Engineer: The target is a glyoxalase from Verrucomicrobiota, possibly just one domain: MRIKGLAFVGIPVTDMPRARAFYEGVLGLKVSEEMMSGKWVEYSLGTNTLAIASVGPQWLPSDQGTGAALEVENFDEAVKSLKNRNIPFVVEAYESPCCWMAIIKDPDGNNIVIHKLKPENEKEPCL

The starting binder is a nanobody: QVQLQESGGGLVQAGGSLRLSCAASGRTISNAYLGWYRQAPGKEREFVATINSDGDTNYADSVKGRFTISRDNAKNTVYLQMNSLKPEDTAVYYCAALYVSYGTSPSEPPEVDEYWGQGTQVTVSS

A model of the two together, with the target as the first chain:
Amino acid sequence: MRIKGLAFVGIPVTDMPRARAFYEGVLGLKVSEEMMSGKWVEYSLGTNTLAIASVGPQWLPSDQGTGAALEVENFDEAVKSLKNRNIPFVVEAYESPCCWMAIIKDPDGNNIVIHKLKPENEKEPCL
Amino acid sequence: QVQLQESGGGLVQAGGSLRLSCAASGRTISNAYLGWYRQAPGKEREFVATINSDGDTNYADSVKGRFTISRDNAKNTVYLQMNSLKPEDTAVYYCAALYVSYGTSPSEPPEVDEYWGQGTQVTVSS
Repeated sequence: MRIKGLAFVGIPVTDMPRARAFYEGVLGLKVSEEMMSGKWVEYSLGTNTLAIASVGPQWLPSDQGTGAALEVENFDEAVKSLKNRNIPFVVEAYESPCCWMAIIKDPDGNNIVIHKLKPENEKEPCL
Repeated sequence: QVQLQESGGGLVQAGGSLRLSCAASGRTISNAYLGWYRQAPGKEREFVATINSDGDTNYADSVKGRFTISRDNAKNTVYLQMNSLKPEDTAVYYCAALYVSYGTSPSEPPEVDEYWGQGTQVTVSS
């Protein structure tokens, strides 16, 4: 078996209007595709795709599971925007040798990582 | 108590235009995620158009380029301008206002207060 790449990351949600209020309303994501009578919504993010899906009891949200990491253009501006909306951080904004990141929750309790990779000329090895 | 009232529906010829309005009372829409949904007979309710508090918009593929969502926060009203109407656009159209509220605990997910209008019929004849 030869893996060619990552096709998409899916996030299970339980109520599509509620979830869209977060992903589109708070995060400002642009819908690229809608399928399954609105139970599957895709956001094309450059070469990658994020999906939210309400597709049944076999795929449910988790507050302790895998989180999608969303790359932002400007980390300080993203953090300011979230703080202006009074969004509490599961993990407060911090800097590592290679990136900045913070963690918030969607309405179903899924973790969402806000991430900015440092430019190559500013990165340091993480050890 | 939040109430949403749609208006502007009716019968129109294919290729025609309609403008739907949704007046909100009891809560300002200024920080709301607003949307229009529709339900045709025998089908599930589907997303049509949305606008967030920053003015970012999303449209279903079936209506892109023909429909425009807008908001007037001063009048507490959201609009859907529907141009180049097709028989496939025949449905009951619902206005929605959703409010994302965060508590003080970061371990708790946000709450979403969700309000819907009663719907307005749009019928497009061929």

How does it sit?

Analyst: All structures and binding outcomes here come from computation, not measurement. Numbering is sequential along each chain, not by an antibody scheme. The binder's Y33 in CDR1 and T50, N52 and N58 in CDR2 hydrogen-bond to E24 on a target helix, while binder D54 forms a salt bridge with target R85. CDR3 covers the same helix and reaches the target loops around P88 and P107.

Engineer: What does P110Y do in the binder's CDR3?

Analyst: The proline rests against target D106 and P107. With tyrosine, predicted binding is much weaker, and no reliable pose emerges. The large aromatic ring may not fit there.

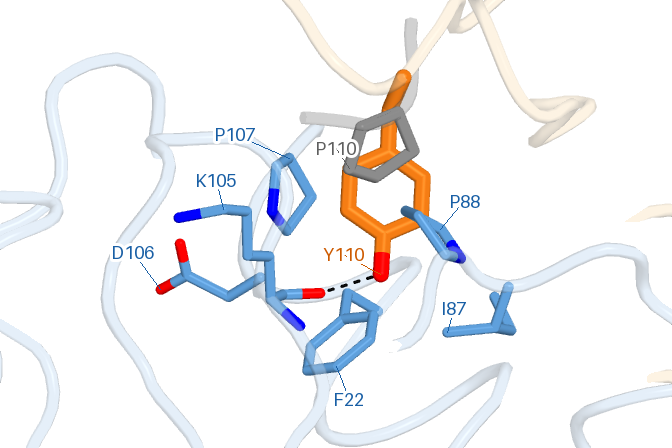
P110Y near target D106 and P107, with the old side chain gray, the new one orange and target residues blue. In every panel, a dashed line is a polar contact in that particular model; the discussion ignores those that don't recur across predictions.

Engineer: And Y33S+Y102D+P110L?

Analyst: Y33 lies across target R20, A21, E24 and G25, Y102 against target I87 and P88, and P110 as before. Predicted binding is essentially unchanged, so the start remains the incumbent, our best design so far. S33 keeps only target A21, and D102 meets target N86. L110 adds target F22 and I87, plus a backbone hydrogen bond to D106. Binder P109 leaves target P107, while new contacts include a salt bridge from framework E44 to target K39. Gains may offset losses.

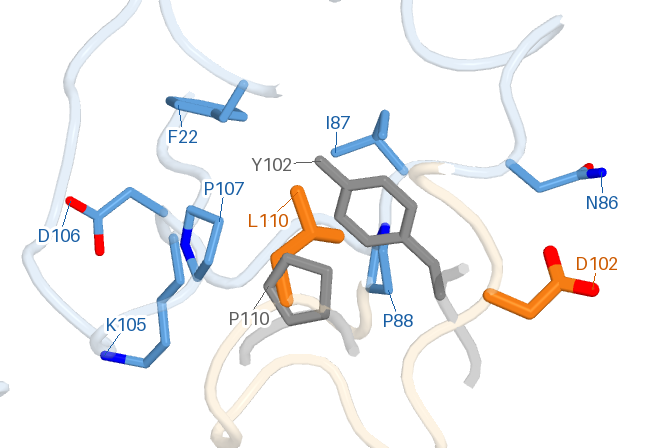
P110L and Y102D with target F22, N86, I87, P88 and D106.

Engineer: What about N58V?

Analyst: N58 hydrogen-bonds to target E24 and the backbone of L29 and V31, and lies against K30 and V31. The change is computed to be strongly unfavorable, leaving the binder's placement uncertain. Valine's side chain cannot make those bonds, which probably explains it.

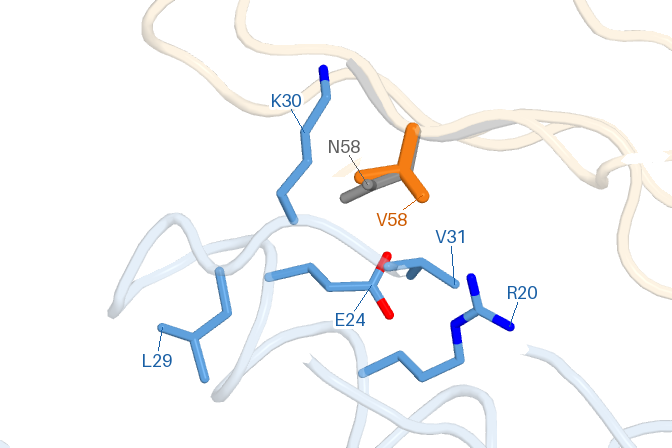
N58V laid onto the earlier pose, beside target E24, L29 and V31.

Engineer: How does N52F+S53N+N58D fare?

Analyst: N52 bonds to the backbone of target E24 and touches G25, S53 grazes target R85, and N58 holds that polar network. This candidate is far less likely to bind, by the model, and has no dependable pose. Altering both bonding asparagines could unseat CDR2, but their effects aren't separated.

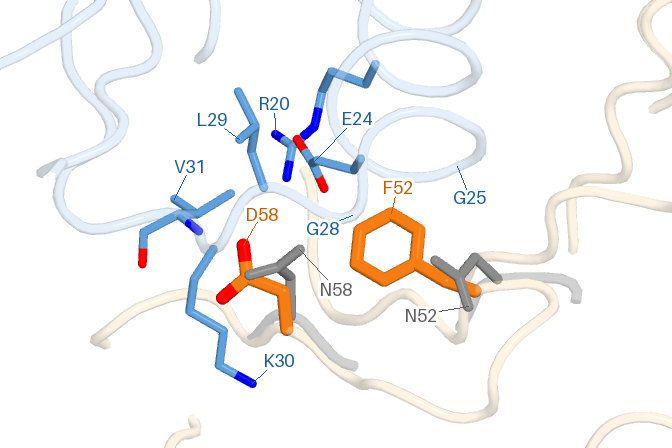
N58D and N52F overlaid on the earlier pose, near target E24, G25 and V31.

Engineer: Take N52E+Y102R+P110H.

Analyst: The original residues meet the target at E24 and G25, I87 and P88, and D106 and P107, respectively. Predicted binding is much weaker, with no trustworthy contacts to inspect. A glutamate beside target E24 could be repelled, though either CDR3 change might also hurt.

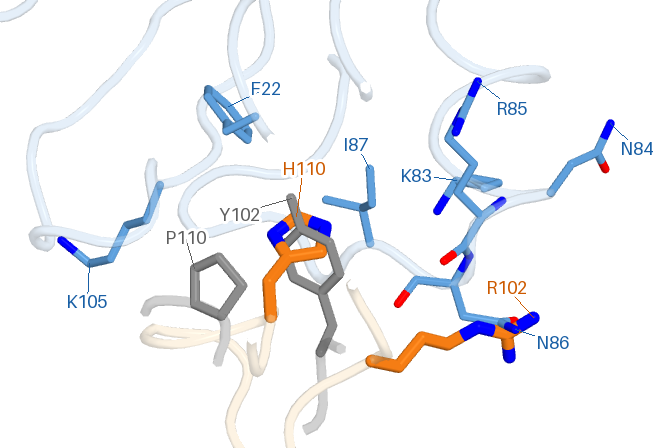
Y102R and P110H placed on the earlier pose, with target F22, R85, N86 and I87.

Engineer: What happens with N58D alone?

Analyst: It replaces the amide that bonds to target E24, L29 and V31 with a similarly shaped acid. That is computed to be highly unfavorable, and the pose is unresolved. Aspartate lacks the amide's hydrogen-bond donor and brings negative charge near target E24, so shape alone seems insufficient.

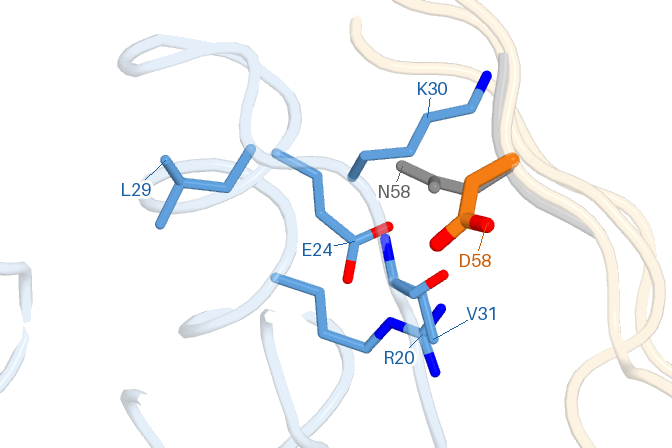
N58D laid onto the earlier pose, among target E24, L29, K30 and V31.

Engineer: And N58M?

Analyst: The same bonding asparagine gives way to a flexible, nonpolar chain. By the model, the candidate is much less likely to bind, and it finds no convincing position. Valine, aspartate and methionine all lack a side-chain donor, suggesting that this site depends on one.

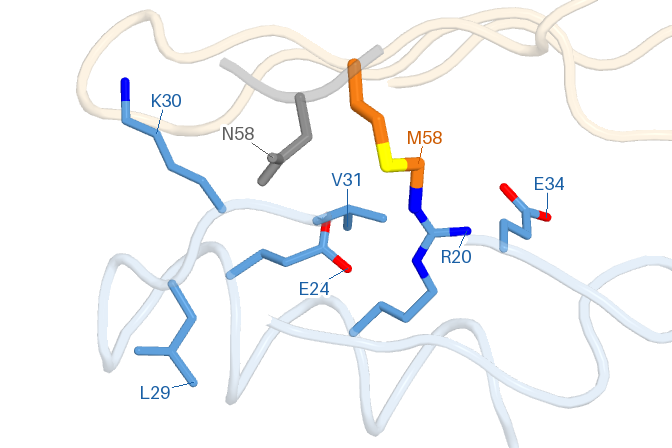
N58M with target R20, E24, V31 and E34.

Engineer: What does S107T do?

Analyst: This CDR3 serine only brushes target K105. Predicted binding stays about level, and the incumbent stands. Threonine makes the same glancing contact, so its extra methyl probably has little to engage.

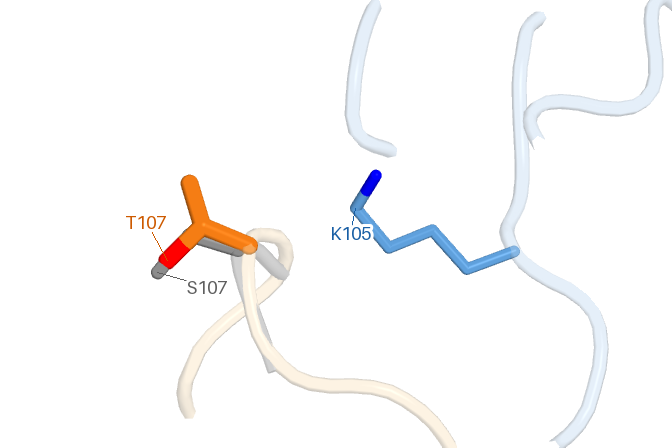
S107T beside target K105.

Engineer: How about Y102F?

Analyst: The tyrosine leans on target I87 and P88. The change is computed to be roughly neutral and isn't kept. Phenylalanine retains both contacts and adds target R85 and N86. The hydroxyl appears dispensable, and the wider contact brings no evident benefit.

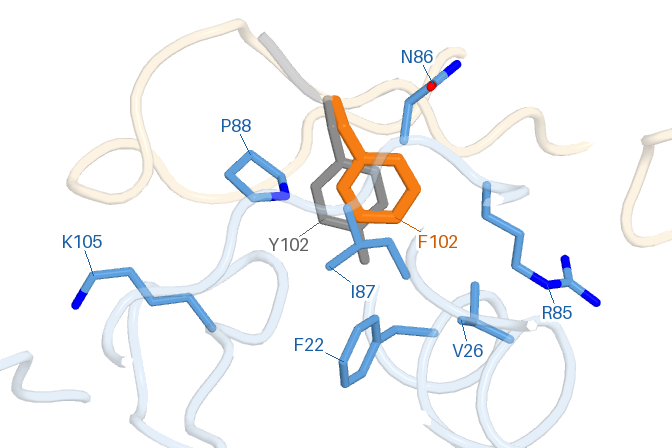
Y102F with target R85, N86, I87 and P88.

Engineer: Consider N52P+L98E+Y102V.

Analyst: N52 bonds to target E24's backbone, L98 in CDR3 covers target P17 and A21, and Y102 meets target I87 and P88. Predicted binding is far weaker, without a credible pose. Proline cannot supply the amide's bond, and glutamate puts charge on a nonpolar patch. Either could matter, as could the valine.

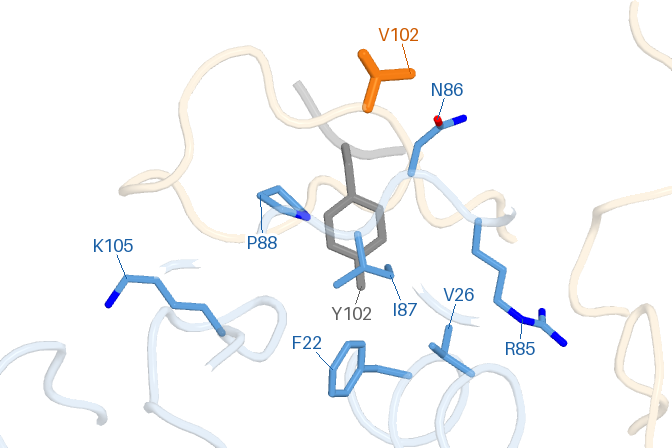
Y102V near target N86, I87 and P88.

Engineer: What about Y33F+G103S+S105D?

Analyst: Y33 spans the target helix and bonds to its E24, while G103 and S105 in CDR3 skim target P88. The combination is computed to be favorable and becomes the incumbent. F33 still covers target R20, A21, E24 and G25 without the hydrogen bond, and S103 and D105 remain peripheral. The contacts don't explain the gain, and no single change can claim it.

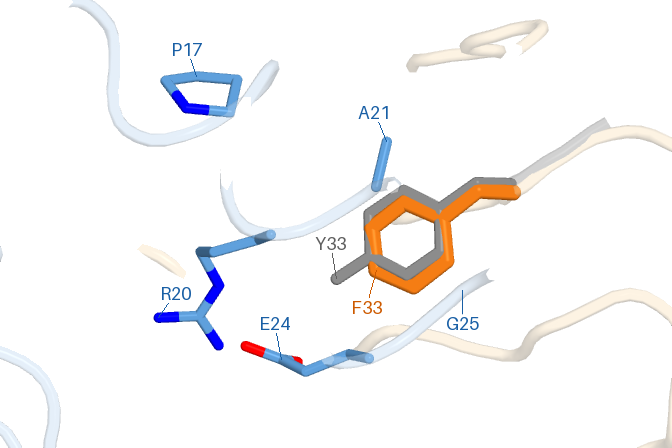
Y33F against target R20, A21, E24 and G25.

Engineer: From that incumbent, what does F33L+T50K+P109A do?

Analyst: F33 covers the helix, T50 bonds to target E24, and P109 touches target P107 and G109. This candidate is far less likely to bind, by the model, and its placement is unclear. Lysine could attract target E24 yet be too long for threonine's space. Losing either ring might also cost packing.

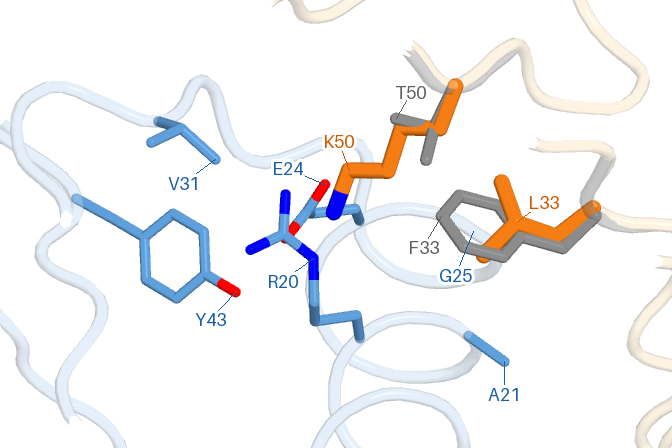
F33L and T50K overlaid on the earlier pose, with target R20, A21, E24 and V31.

Engineer: And F33V+P106S+S107Y?

Analyst: Besides F33 on the helix, this alters P106, which sits against target P88 and F89, and S107, at the edge of target K105. Predicted binding is much weaker, and no pose is reliable. Reduced packing, a looser CDR3 or crowding by tyrosine could each contribute. Size at position 33 needn't be the cause, since serine was tolerated in another combination.

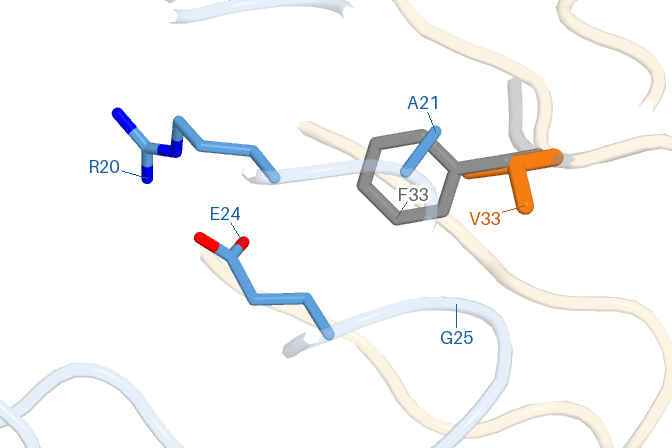
F33V beside target R20, A21, E24 and G25.

Engineer: How does S53I+Y102F+P106Q compare?

Analyst: S53 grazes target R85, and P106 rests on target P88 and F89. In this incumbent, Y102 touches target I87 and P88 and also bonds to the backbone of K105. The set is computed to be unfavorable and is dropped. I53 settles against target R85, and F102 adds target N86 but loses the bond. Q106 only skims target P88, F89 and V90. Losing the proline's fit is a plausible cause, though it isn't isolated.

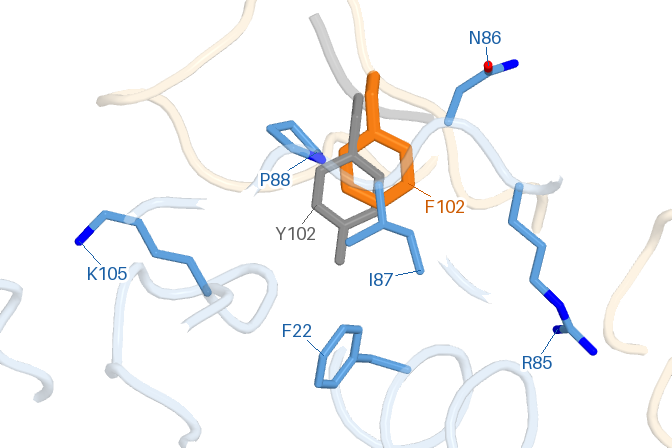
Y102F with target N86, I87, P88 and K105.

Engineer: What does Y102S do?

Analyst: It removes the ring lying on target I87 and P88, along with its bond to the backbone of K105. Predicted binding is stronger, making this the incumbent. S102 touches target N86, while binder P110 gains target F22 and binder P106 loses target P88. A small residue may let CDR3 settle closer to target F22. That contact also appeared with aspartate at 102, though other changes accompanied it.

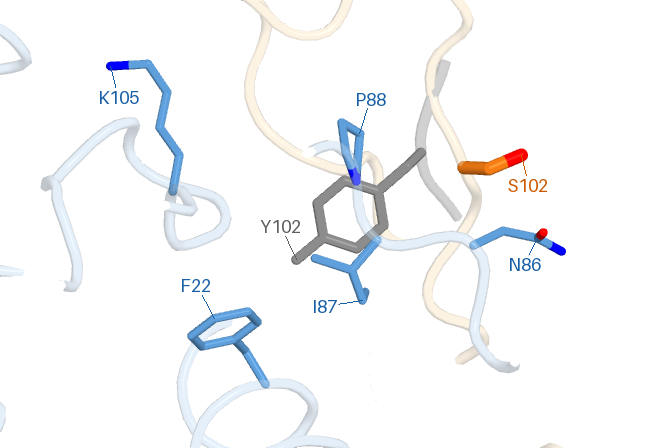
Y102S with target F22, N86, I87, P88 and K105.

Engineer: Which design is best overall?

Analyst: The one carrying Y33F+Y102S+G103S+S105D, whose predicted binding is much stronger than the start's, with a confidently modelled interface: QVQLQESGGGLVQAGGSLRLSCAASGRTISNAFLGWYRQAPGKEREFVATINSDGDTNYADSVKGRFTISRDNAKNTVYLQMNSLKPEDTAVYYCAALYVSSSTDPSEPPEVDEYWGQGTQVTVSS

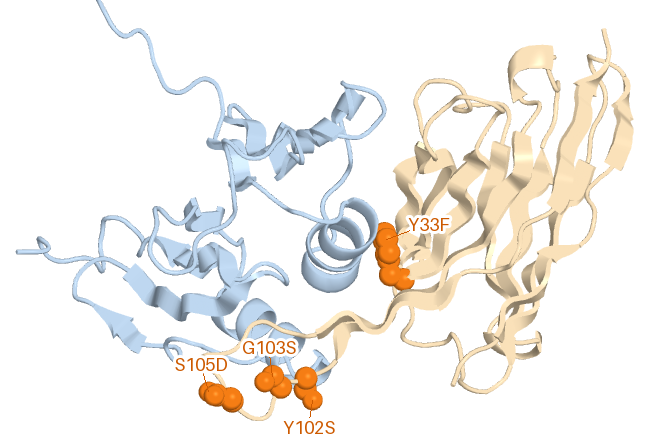
The whole final complex, with the target pale blue, the binder pale orange and side chains that differ from the start as orange spheres.

Engineer: So what does this target want from a binder?

Analyst: The predictions favor compact hydrogen-bond donors around target E24 and the neighboring backbone. Asparagine at binder position 58 has the clearest support, since a branched, an acidic and a long nonpolar replacement each sharply weaken predicted binding. Binder T50 and N52 join that network, though they were changed only in combinations. Nearby, binder S53 and D54 engage target R85.

On the target helix, the favored design lays nonpolar side chains, F33, L98 and V100, around target A21, and position 33 needs no hydroxyl. In CDR3, the predictions favor a small polar serine over tyrosine at 102, with P109 and P110 against target P107 and P110 also reaching target F22.

They argue against tyrosine at 110, although leucine is tolerated in one combination. More tentatively, because those changes came in groups, they discourage charge at binder positions 50, 52 and 98 and the loss of proline at 106.